Replacing residues in an antibody against MerR

The target is the regulatory protein MerR from Ktedonobacter.

Target sequence: MSMQEDEDFLTSEEARKRLNVSSRTLERYVRDGLLKKYRRRVGREVYYKQSEVEDLLRIHPVEDIEDR

Starting antibody Fv, with VH and VL each numbered sequentially: VH: QVQLQESGPGLVKPSETLSLTCTVSGGSISALLVRWGWIRQPPGKGLEWIGSINALRRTQYNPSLKSRVTISVDTSKNQFSLKMNSMTAADTAVYYCARLVYLTFEDDPGDEVLVSAYWGQGTLVTVSS VL: QSALTQPPSVSGAPGQRVAISCTGSSANIGAGEDVHWYQQLPRTAPKLLIYGNSNRASGVPDRFSGSQSGTSASLVITGLQPEDEADYFCQSWDDSLNAWVFGTGTKVTVL

Co-folded model of the target and the binder:
């Protein structure tokens, strides 16, 4: 298995569409530490890491605590 | 149902460090779309948000308290904790732990807001000699 | 923090309407940050009542309603009942503090 050296990034529009959330909710996700904003050294465009976005979409098993 | 229970000392001496733990049952502390928070209430007064942490260990702190507060998670015990340094009499309060969750709007499911939906019963911490 | 101001108390007879104001600023409510409301019955933890300005939490009777306009929000209780006697707190995010802030709290007394 090769290591992943490059990471795909999404624009704000692509991230909102992928997550199916409003711009306000996307900003709240950033504020709450679920996503980070990325940008090129020069420029104003904001990007989101595709792996971070996909982690929010991943279906996870329902967890129960044993003392239930 | 998710339940939260605060534990720790009820009495702390001035200048010492408060250490409180919140035990979570009926849900996982590792849940991704959740924050775990601390809120306090001095006797007879209002609520003050202290801070919160998520499963990725990303913290948010009340700026007026930030220099003396640390919130942490212990996934093996399904717990999160509050440490507050340099306690004074002004820090006497009931301390609540809380589970913060995103709720969607019925008319616009793409909008979500983070709210303190689950609260512990609270624990009184008195700062006295 | 006193970023959100509420009247210290309001009162009404059973069946009456009471309103609780929550006055913020352009850094919080006026910036479009949503307002949430919590009810705290005597000697209990707060409980979520209203979220996103006007949405009732699960199990909250429809006699509780919330609204927002400009830099302020309001919680209205119609058909006031004895069990509504409690403290009520508004909450919003404050962009300048980068933090959650609670209102100063309002005691509702049922006469």
């Amino acid at each position: 298995m090769s290591m992943q050296e490059d990471e795909d990034f999404l624009t704000s529009e692509e991230a909102r569409k992928r997550l199916n959330v409003s711009s306000r909710t996307l900003e709240r996700y950033v504020r709450d530490g679920l996503l980070k904003k990325y940008r090129r050294r020069v420029g104003r465009e904001v990007y989101y890491k595709q792996s971070e976005v996909e982690d929010l979409l991943r279906i996870h098993p329902v967890e129960d605590i044993e003392d239930r | 149902q998710v339940q939260l229970q605060e534990s720790g000392p009820g009495l702390v001496k001035p200048s010492e460090t408060l250490s409180l733990t919140c035990t979570v049952s009926g849900g996982s502390i590792s849940a991704l779309l959740v924050r775990w928070g601390w809120i306090r209430q001095p006797p007879g007064k209002g609520l003050e948000w202290i801070g919160s942490i998520n499963a990725l260990r990303r913290t948010q702190y009340n700026p007026s308290l930030k220099s003396r507060v640390t919130i942490s998670v212990d996934t093996s015990k399904n717990q999160f904790s509050l440490k507050m340094n340099s306690m004074t009499a002004a820090d006497t309060a009931v301390y609540y732990c809380a589970r913060l969750v995103y709720l969607t709007f019925e008319d616009d499911p793409g909008d979500e807001v983070l709210v303190s939906a689950y609260w512990g019963q609270g624990t009184l911490v008195t700062v006295s000699s | 923090q006193s970023a959100l101001t509420q009247p210290p108390s309001v009162s009404g007879a059973p069946g009456q309407r009471v309103a609780i104001s929550c006055t913020g600023s352009s850094a919080n409510i006026g910036a479009g940050e949503d307002v949430h409301w919590y009810q705290q019955l005597p000697r209990t933890a707060p409980k979520l009542l209203i979220y996103g300005n006007s949405n009732r939490a699960s199990g909250v009777p429809d006699r509780f309603s919330g609204s927002q306009s400009g830099t302020s929000a309001s919680l209205v209780i119609t058909g006031l009942q004895p069990e509504d006697e409690a403290d009520y707190f508004c909450q919003s995010w404050d962009d300048s503090l980068n933090a959650w802030v609670f209102g100063t709290g309002t005691k509702v007394t049922v006469l």

All structures and binding effects here are computed predictions, not experimental observations.

1. The first mutant changes VH glycine 110 to alanine. This CDR-H3 glycine uses its backbone to hydrogen bond with target Ser22 and Thr25. The mutant is predicted to bind more tightly and becomes the best design so far. Alanine keeps those bonds and packs against target Val21 and Ser22, so its methyl group probably fills space that glycine leaves empty.

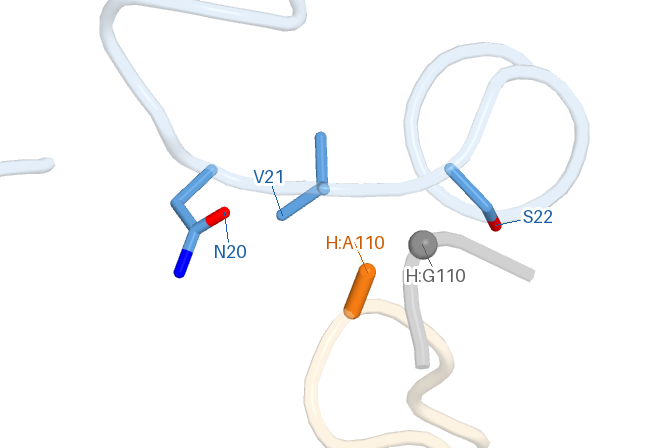
VH glycine 110 to alanine beside target Asn20, Val21 and Ser22, with old side chains gray, new ones orange and target residues blue. Dashes in these pictures mark polar contacts in a single prediction; the description keeps to bonds found in a majority of the models.

2. This mutant combines VH leucine 32 to glutamate, leucine 56 to glycine and arginine 58 to serine. The first leucine packs on target Leu34, Asp55 and Leu56, the second grazes target Gly33 and Leu34, and the arginine bonds to the Gly33 backbone. The binder with these replacements is predicted to underperform the best design so far. VH Glu32 forms a salt bridge with target Arg58 but leaves both target leucines, while VH Gly56 makes no lasting contact. Lost hydrophobic packing may outweigh the new charge pair.

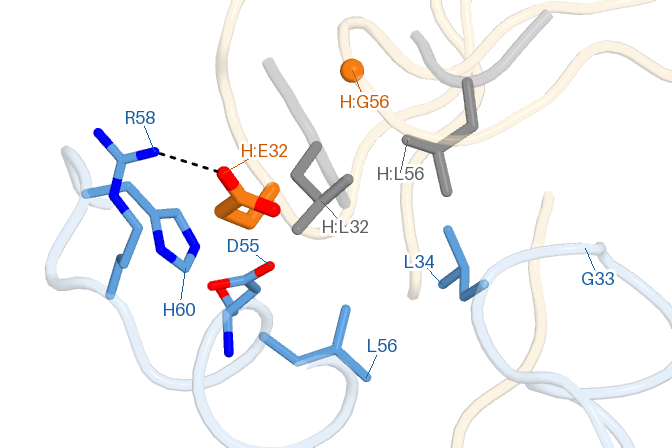
VH leucine 32 to glutamate and leucine 56 to glycine, near target Leu34, Asp55, Leu56 and Arg58.

3. Next comes VH phenylalanine 105 to tyrosine, where the original ring only brushes target Arg24. The replacement is computed to be favorable for binding and is carried forward. Tyrosine packs on Arg24 and hydrogen bonds to target Arg28. Its hydroxyl plausibly anchors the ring among these arginines.

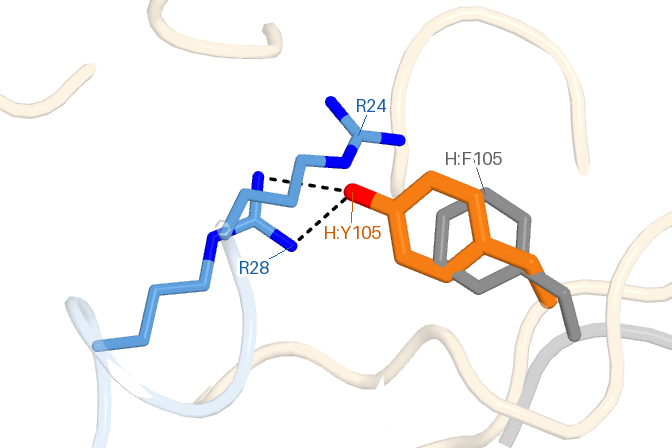
VH phenylalanine 105 to tyrosine, with target Arg24 and Arg28.

4. Changing VH aspartate 111 to glutamate lengthens a side chain that bonds to target Ser22 and forms a salt bridge with Arg24. With glutamate, the binder is expected to grip the target worse. The salt bridge moves to target Arg28, and VH Tyr105 loses its contacts with both arginines. The longer acid seems to disrupt its neighbor's arrangement.

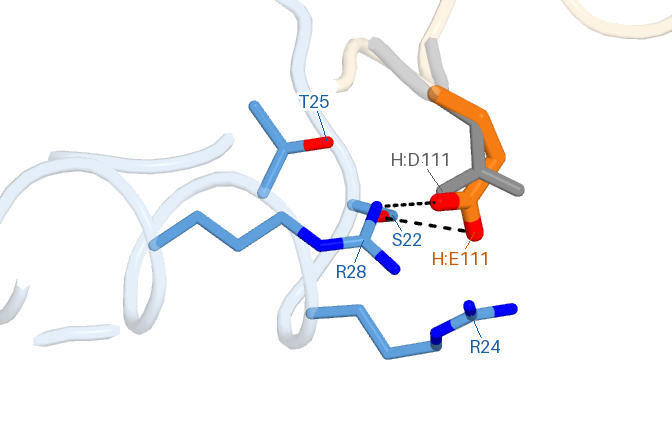
VH aspartate 111 to glutamate, with target Ser22, Arg24, Thr25 and Arg28.

5. This mutant takes VH glutamine 60 to arginine. The glutamine, in CDR-H2, hydrogen bonds to the backbone of target Arg31. Predicted binding is looser. Arginine keeps the bond and packs on target Asp32, but the pose shifts and VH Leu33 trades target Leu34 for Tyr29 and Leu56. The larger residue may fit poorly with the surrounding loops as they stand.

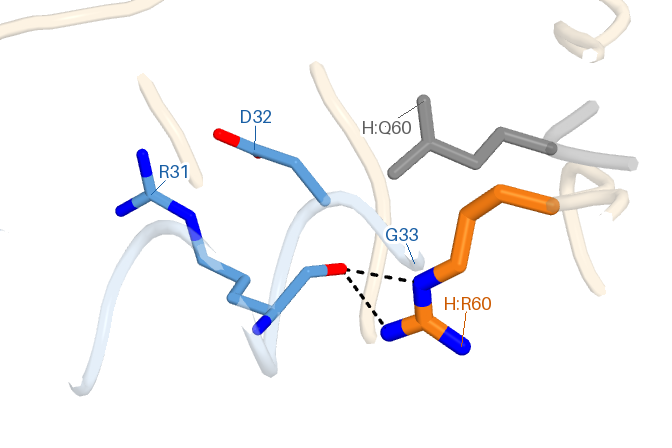
VH glutamine 60 to arginine, with target Arg31, Asp32 and Gly33.

6. Here VH arginine 58 to glutamine accompanies leucine 103 to tyrosine and leucine 114 to phenylalanine. The arginine contacts target Gly33 and the like-charged Lys36, VH Leu103 grazes target Ile65, and VH Leu114 packs on target Asp32. This binder is predicted to fall far short of the best design so far. No reliable pose emerges, so the contacts cannot explain the result or single out a replacement.

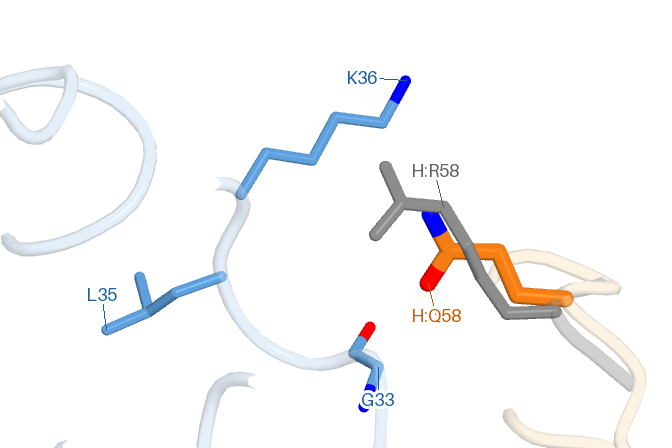
VH arginine 58 to glutamine, laid onto the earlier design's pose, with target Gly33, Leu35 and Lys36.

7. The replacement of VH leucine 32 to isoleucine reshapes a CDR-H1 side chain resting on target Asp55 and Leu56. It is modelled as neutral for binding and is not kept. Isoleucine makes only glancing contact with target Leu34, which suggests that leucine's exact packing is dispensable.

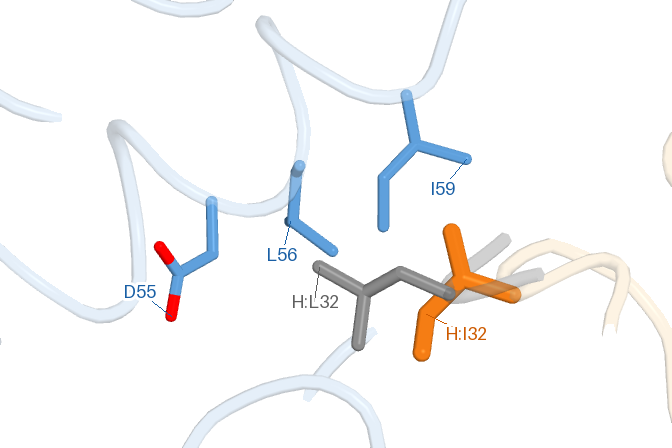
VH leucine 32 to isoleucine, with target Asp55, Leu56 and Ile59.

8. Next is VH valine 113 to glutamine, at a position that packs on target Arg28. With this replacement, the predicted grip is worse. Glutamine retains the packing and adds a hydrogen bond to target Arg31, so the contacts do not account for the decline.

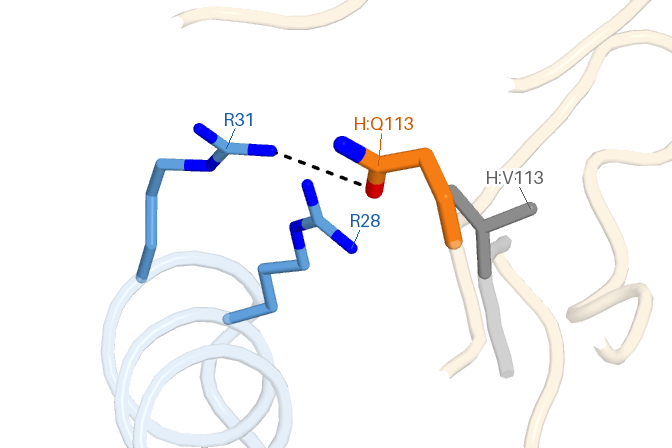
VH valine 113 to glutamine, with target Arg28 and Arg31.

9. Changing VH leucine 56 to valine shortens a residue that lightly touches target Gly33 and Leu34. The mutant is computed to bind more loosely. Valine has no persistent target contact, and nearby packing rearranges: VH Leu32 leaves target Leu56, and VH Leu33 leaves target Leu34. The leucine may help position its neighbors.

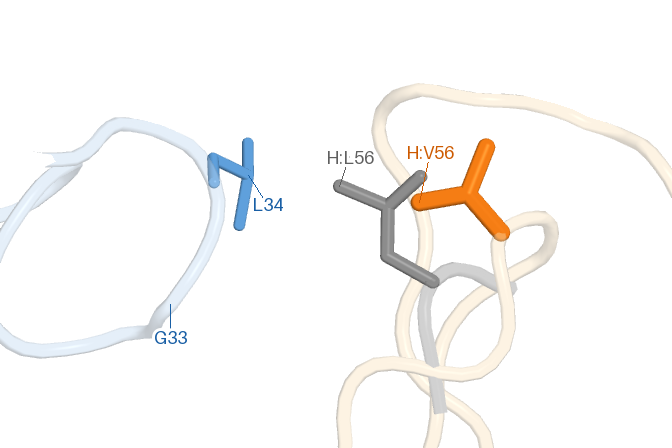
VH leucine 56 to valine, with target Gly33 and Leu34.

10. This mutant changes VH tyrosine 105 to asparagine. The tyrosine lies against target Arg24 and bonds to Arg28. The binder with asparagine is predicted to underperform the best design so far by a wide margin. The new side chain holds neither arginine, probably because a small amide lacks the ring's reach and flat surface.

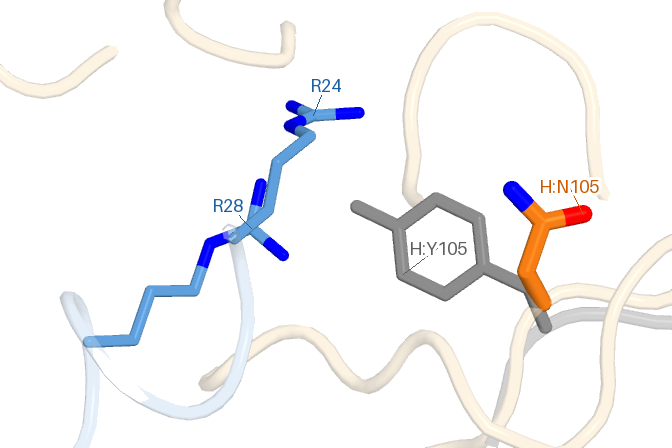
VH tyrosine 105 to asparagine, with target Arg24 and Arg28.

11. Here the replacements are VH arginine 35 to tyrosine, leucine 56 to methionine and arginine 58 to lysine. The arginines bond to the backbones of target Asp32 and Gly33 respectively, and the leucine skims Gly33 and Leu34. The combination is predicted to be unfavorable for binding. Tyrosine preserves the Asp32 bond and methionine still skims Leu34, but lysine loses Gly33 while staying near the positive target Lys36. The pose also shifts, and the cost cannot be assigned to one replacement.

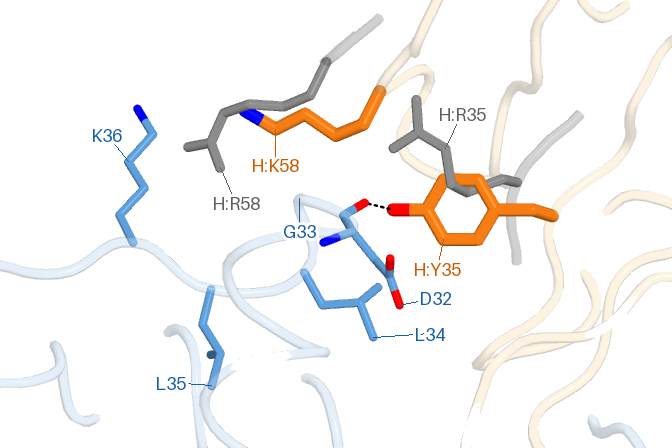
VH arginine 58 to lysine and arginine 35 to tyrosine, near target Asp32, Gly33, Leu34 and Lys36.

12. Next, VH leucine 114 to tyrosine alters a residue packed on target Asp32. With tyrosine, the binder is expected to grip far worse. The ring still meets Asp32, but VH Tyr102 no longer packs there. Crowding is a plausible cause, consistent with the result for mutant 6, which also has a ring here.

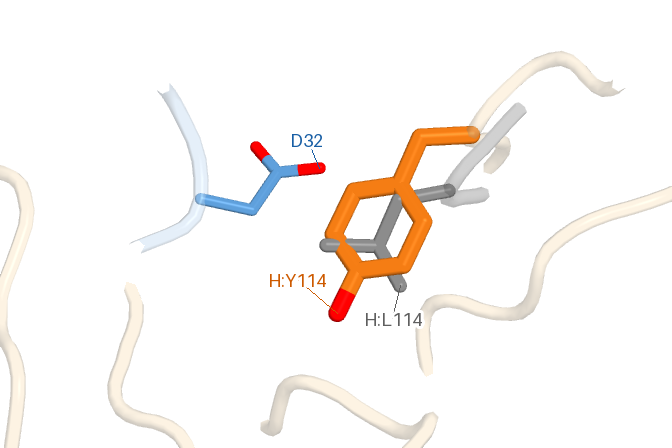
VH leucine 114 to tyrosine, with target Asp32.

13. Changing VH tyrosine 102 to phenylalanine removes the hydroxyl from a residue that packs on target Tyr29, Asp32 and Leu34 and hydrogen bonds to Asp32. The mutant is predicted to bind more loosely. Phenylalanine packs on target Arg28, Tyr29 and Asp32 but cannot make the bond. That loss likely matters, even though VH Arg35 gains a salt bridge to Asp32.

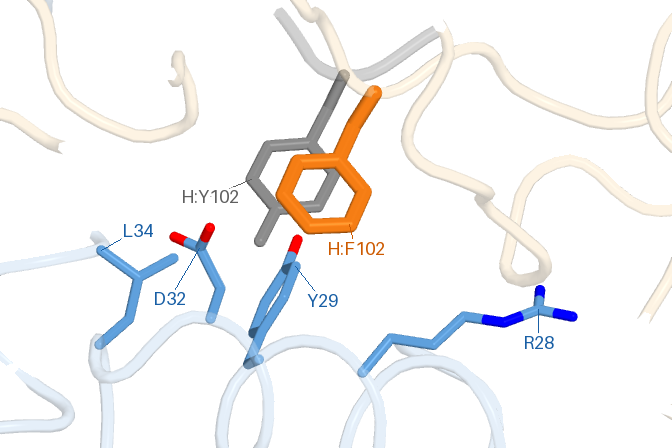
VH tyrosine 102 to phenylalanine, with target Arg28, Tyr29, Asp32 and Leu34.

14. This mutant takes VL serine 58 to leucine, in CDR-L2, where serine brushes target Asp64 and Ile65. Its predicted binding matches the best design so far, which stays unchanged. Leucine only grazes target Asp67, so the position appears peripheral.

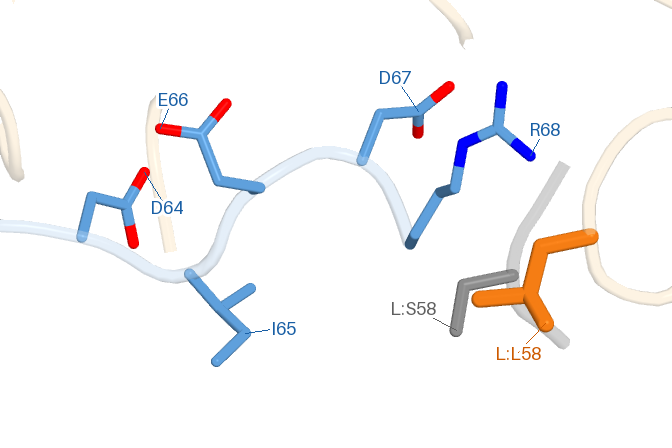
VL serine 58 to leucine, beside target Asp64 through Arg68.

15. Next comes VH leucine 103 to aspartate, at a position in faint contact with target Ile65. The replacement is computed to be strongly unfavorable for binding. Aspartate only skims target Ile65 and Arg68, while VH Tyr105 loses its packing on target Arg24. A negative charge may sit badly near the target's acidic tail, or the leucine may support the shape of CDR-H3.

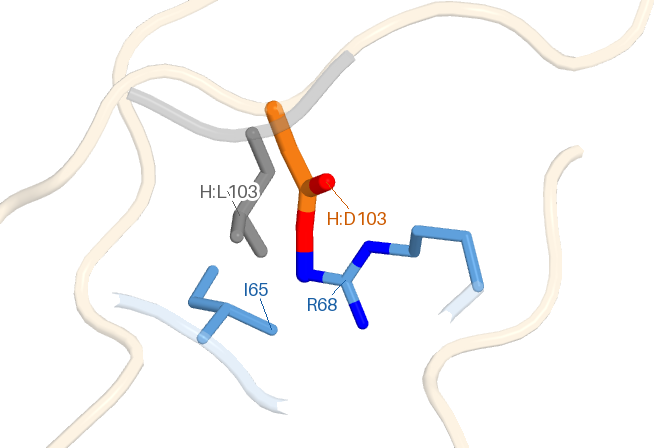
VH leucine 103 to aspartate, with target Ile65 and Arg68.

16. This mutant joins VH leucine 32 to isoleucine, leucine 33 to threonine and glutamine 60 to arginine. The first leucine packs on target Asp55 and Leu56, the second on target Leu34 and His60, and the glutamine bonds to the target Arg31 backbone. With all three, the binder is predicted to grip better, and it becomes the best design so far. In a shifted pose, isoleucine keeps leucine's partners, threonine packs on target Leu34 and Leu56, and arginine bonds to the backbones of target Val30 and Arg31. VH Ser28 and Ser30 gain bonds to target Asp64. Alone, isoleucine is predicted to be neutral and arginine unfavorable, so the smaller threonine may permit a better fit, though it is never tested separately.

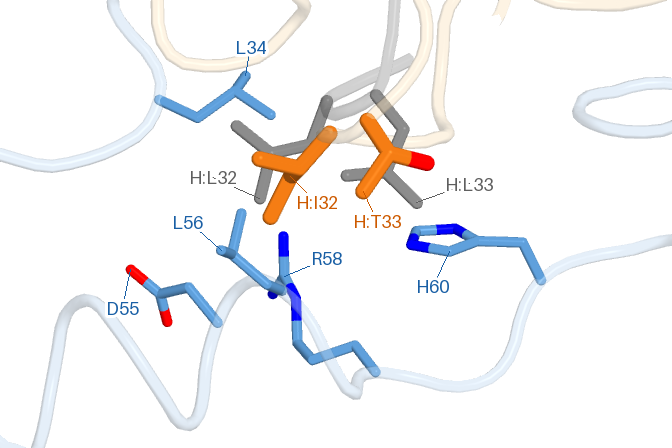
VH leucine 32 to isoleucine and leucine 33 to threonine, near target Leu34, Asp55, Leu56 and His60.

17. Now comes VH arginine 60 to lysine. The arginine bonds to the backbones of target Val30 and Arg31 and packs on Asp32 and Gly33. The mutant is expected to bind much like the best design so far, so arginine stays. Lysine retains only the Arg31 bond, suggesting that arginine's extra contacts add little.

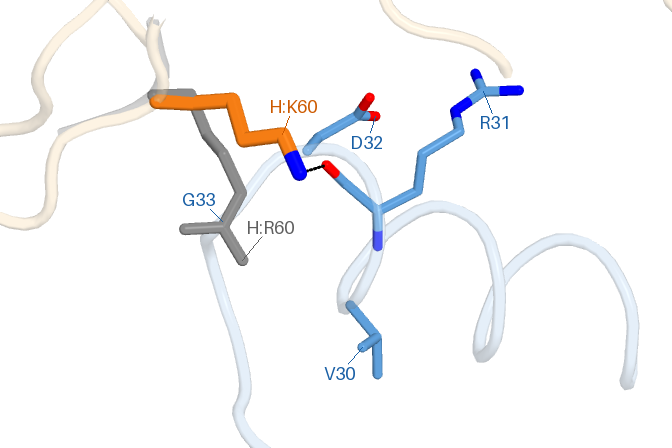
VH arginine 60 to lysine, with target Val30, Arg31, Asp32 and Gly33.

18. This mutant changes VH tyrosine 105 to glutamine, again at the ring that engages target Arg24 and Arg28. The binder with glutamine is predicted to trail the best design so far by a long way. Glutamine hardly reaches Arg28, and VH Asp111 loses its bond to target Ser22 and its packing on Arg24. As with asparagine, an amide seems unable to stand in for the ring.

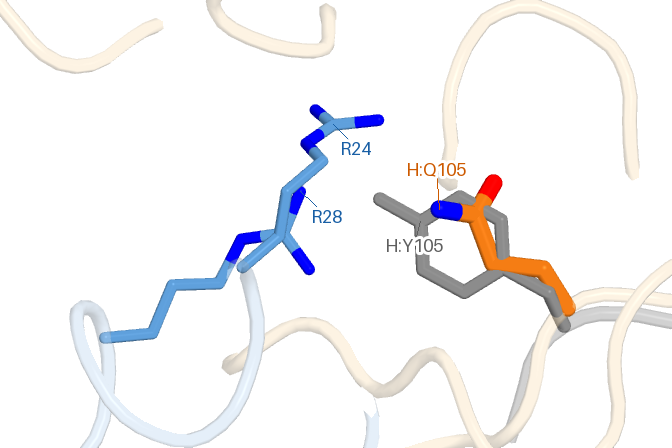
VH tyrosine 105 to glutamine, with target Arg24 and Arg28.

The best design overall is mutant 16, predicted to bind far better than the start, with a confidently modelled interface. It carries VH Ile32, Thr33, Arg60, Tyr105 and Ala110.

Final sequence: VH: QVQLQESGPGLVKPSETLSLTCTVSGGSISAITVRWGWIRQPPGKGLEWIGSINALRRTRYNPSLKSRVTISVDTSKNQFSLKMNSMTAADTAVYYCARLVYLTYEDDPADEVLVSAYWGQGTLVTVSS VL: QSALTQPPSVSGAPGQRVAISCTGSSANIGAGEDVHWYQQLPRTAPKLLIYGNSNRASGVPDRFSGSQSGTSASLVITGLQPEDEADYFCQSWDDSLNAWVFGTGTKVTVL

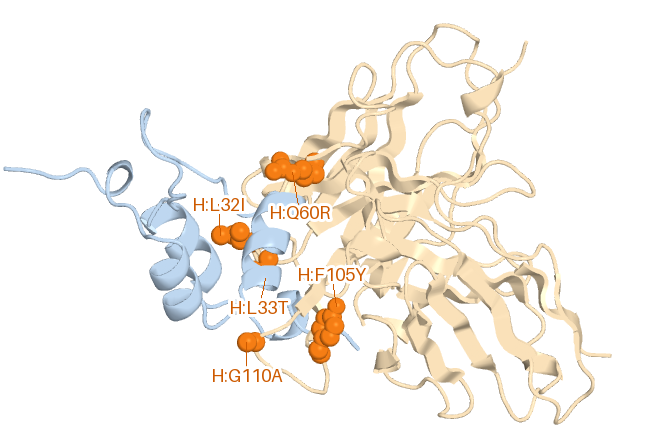
The final complex, with the target pale blue, the binder pale orange and side chains that differ from the start as orange spheres.

The predictions favor a binder that wraps the target from Val21 to Leu34, largely with CDR-H3. Target Arg24 and Arg28 suit a tyrosine at VH 105, supported by the short acids VH Asp111 and VL Asp34. Beside target Val21 and Ser22, alanine is preferred to glycine at VH 110. Target Asp32 suits the hydroxyl of VH Tyr102, with leucine alongside at VH 114, while VH Val113 rests on target Arg28.

Around target Leu34, Asp55 and Leu56, the predictions favor VH Ile32 and Thr33 together with arginine or lysine at VH 60, and they support keeping leucine at VH 56. They argue against amides at VH 105 or 113, a longer acid at VH 111, aspartate at VH 103, a bulky ring at VH 114, and arginine at VH 60 without the accompanying CDR-H1 replacements.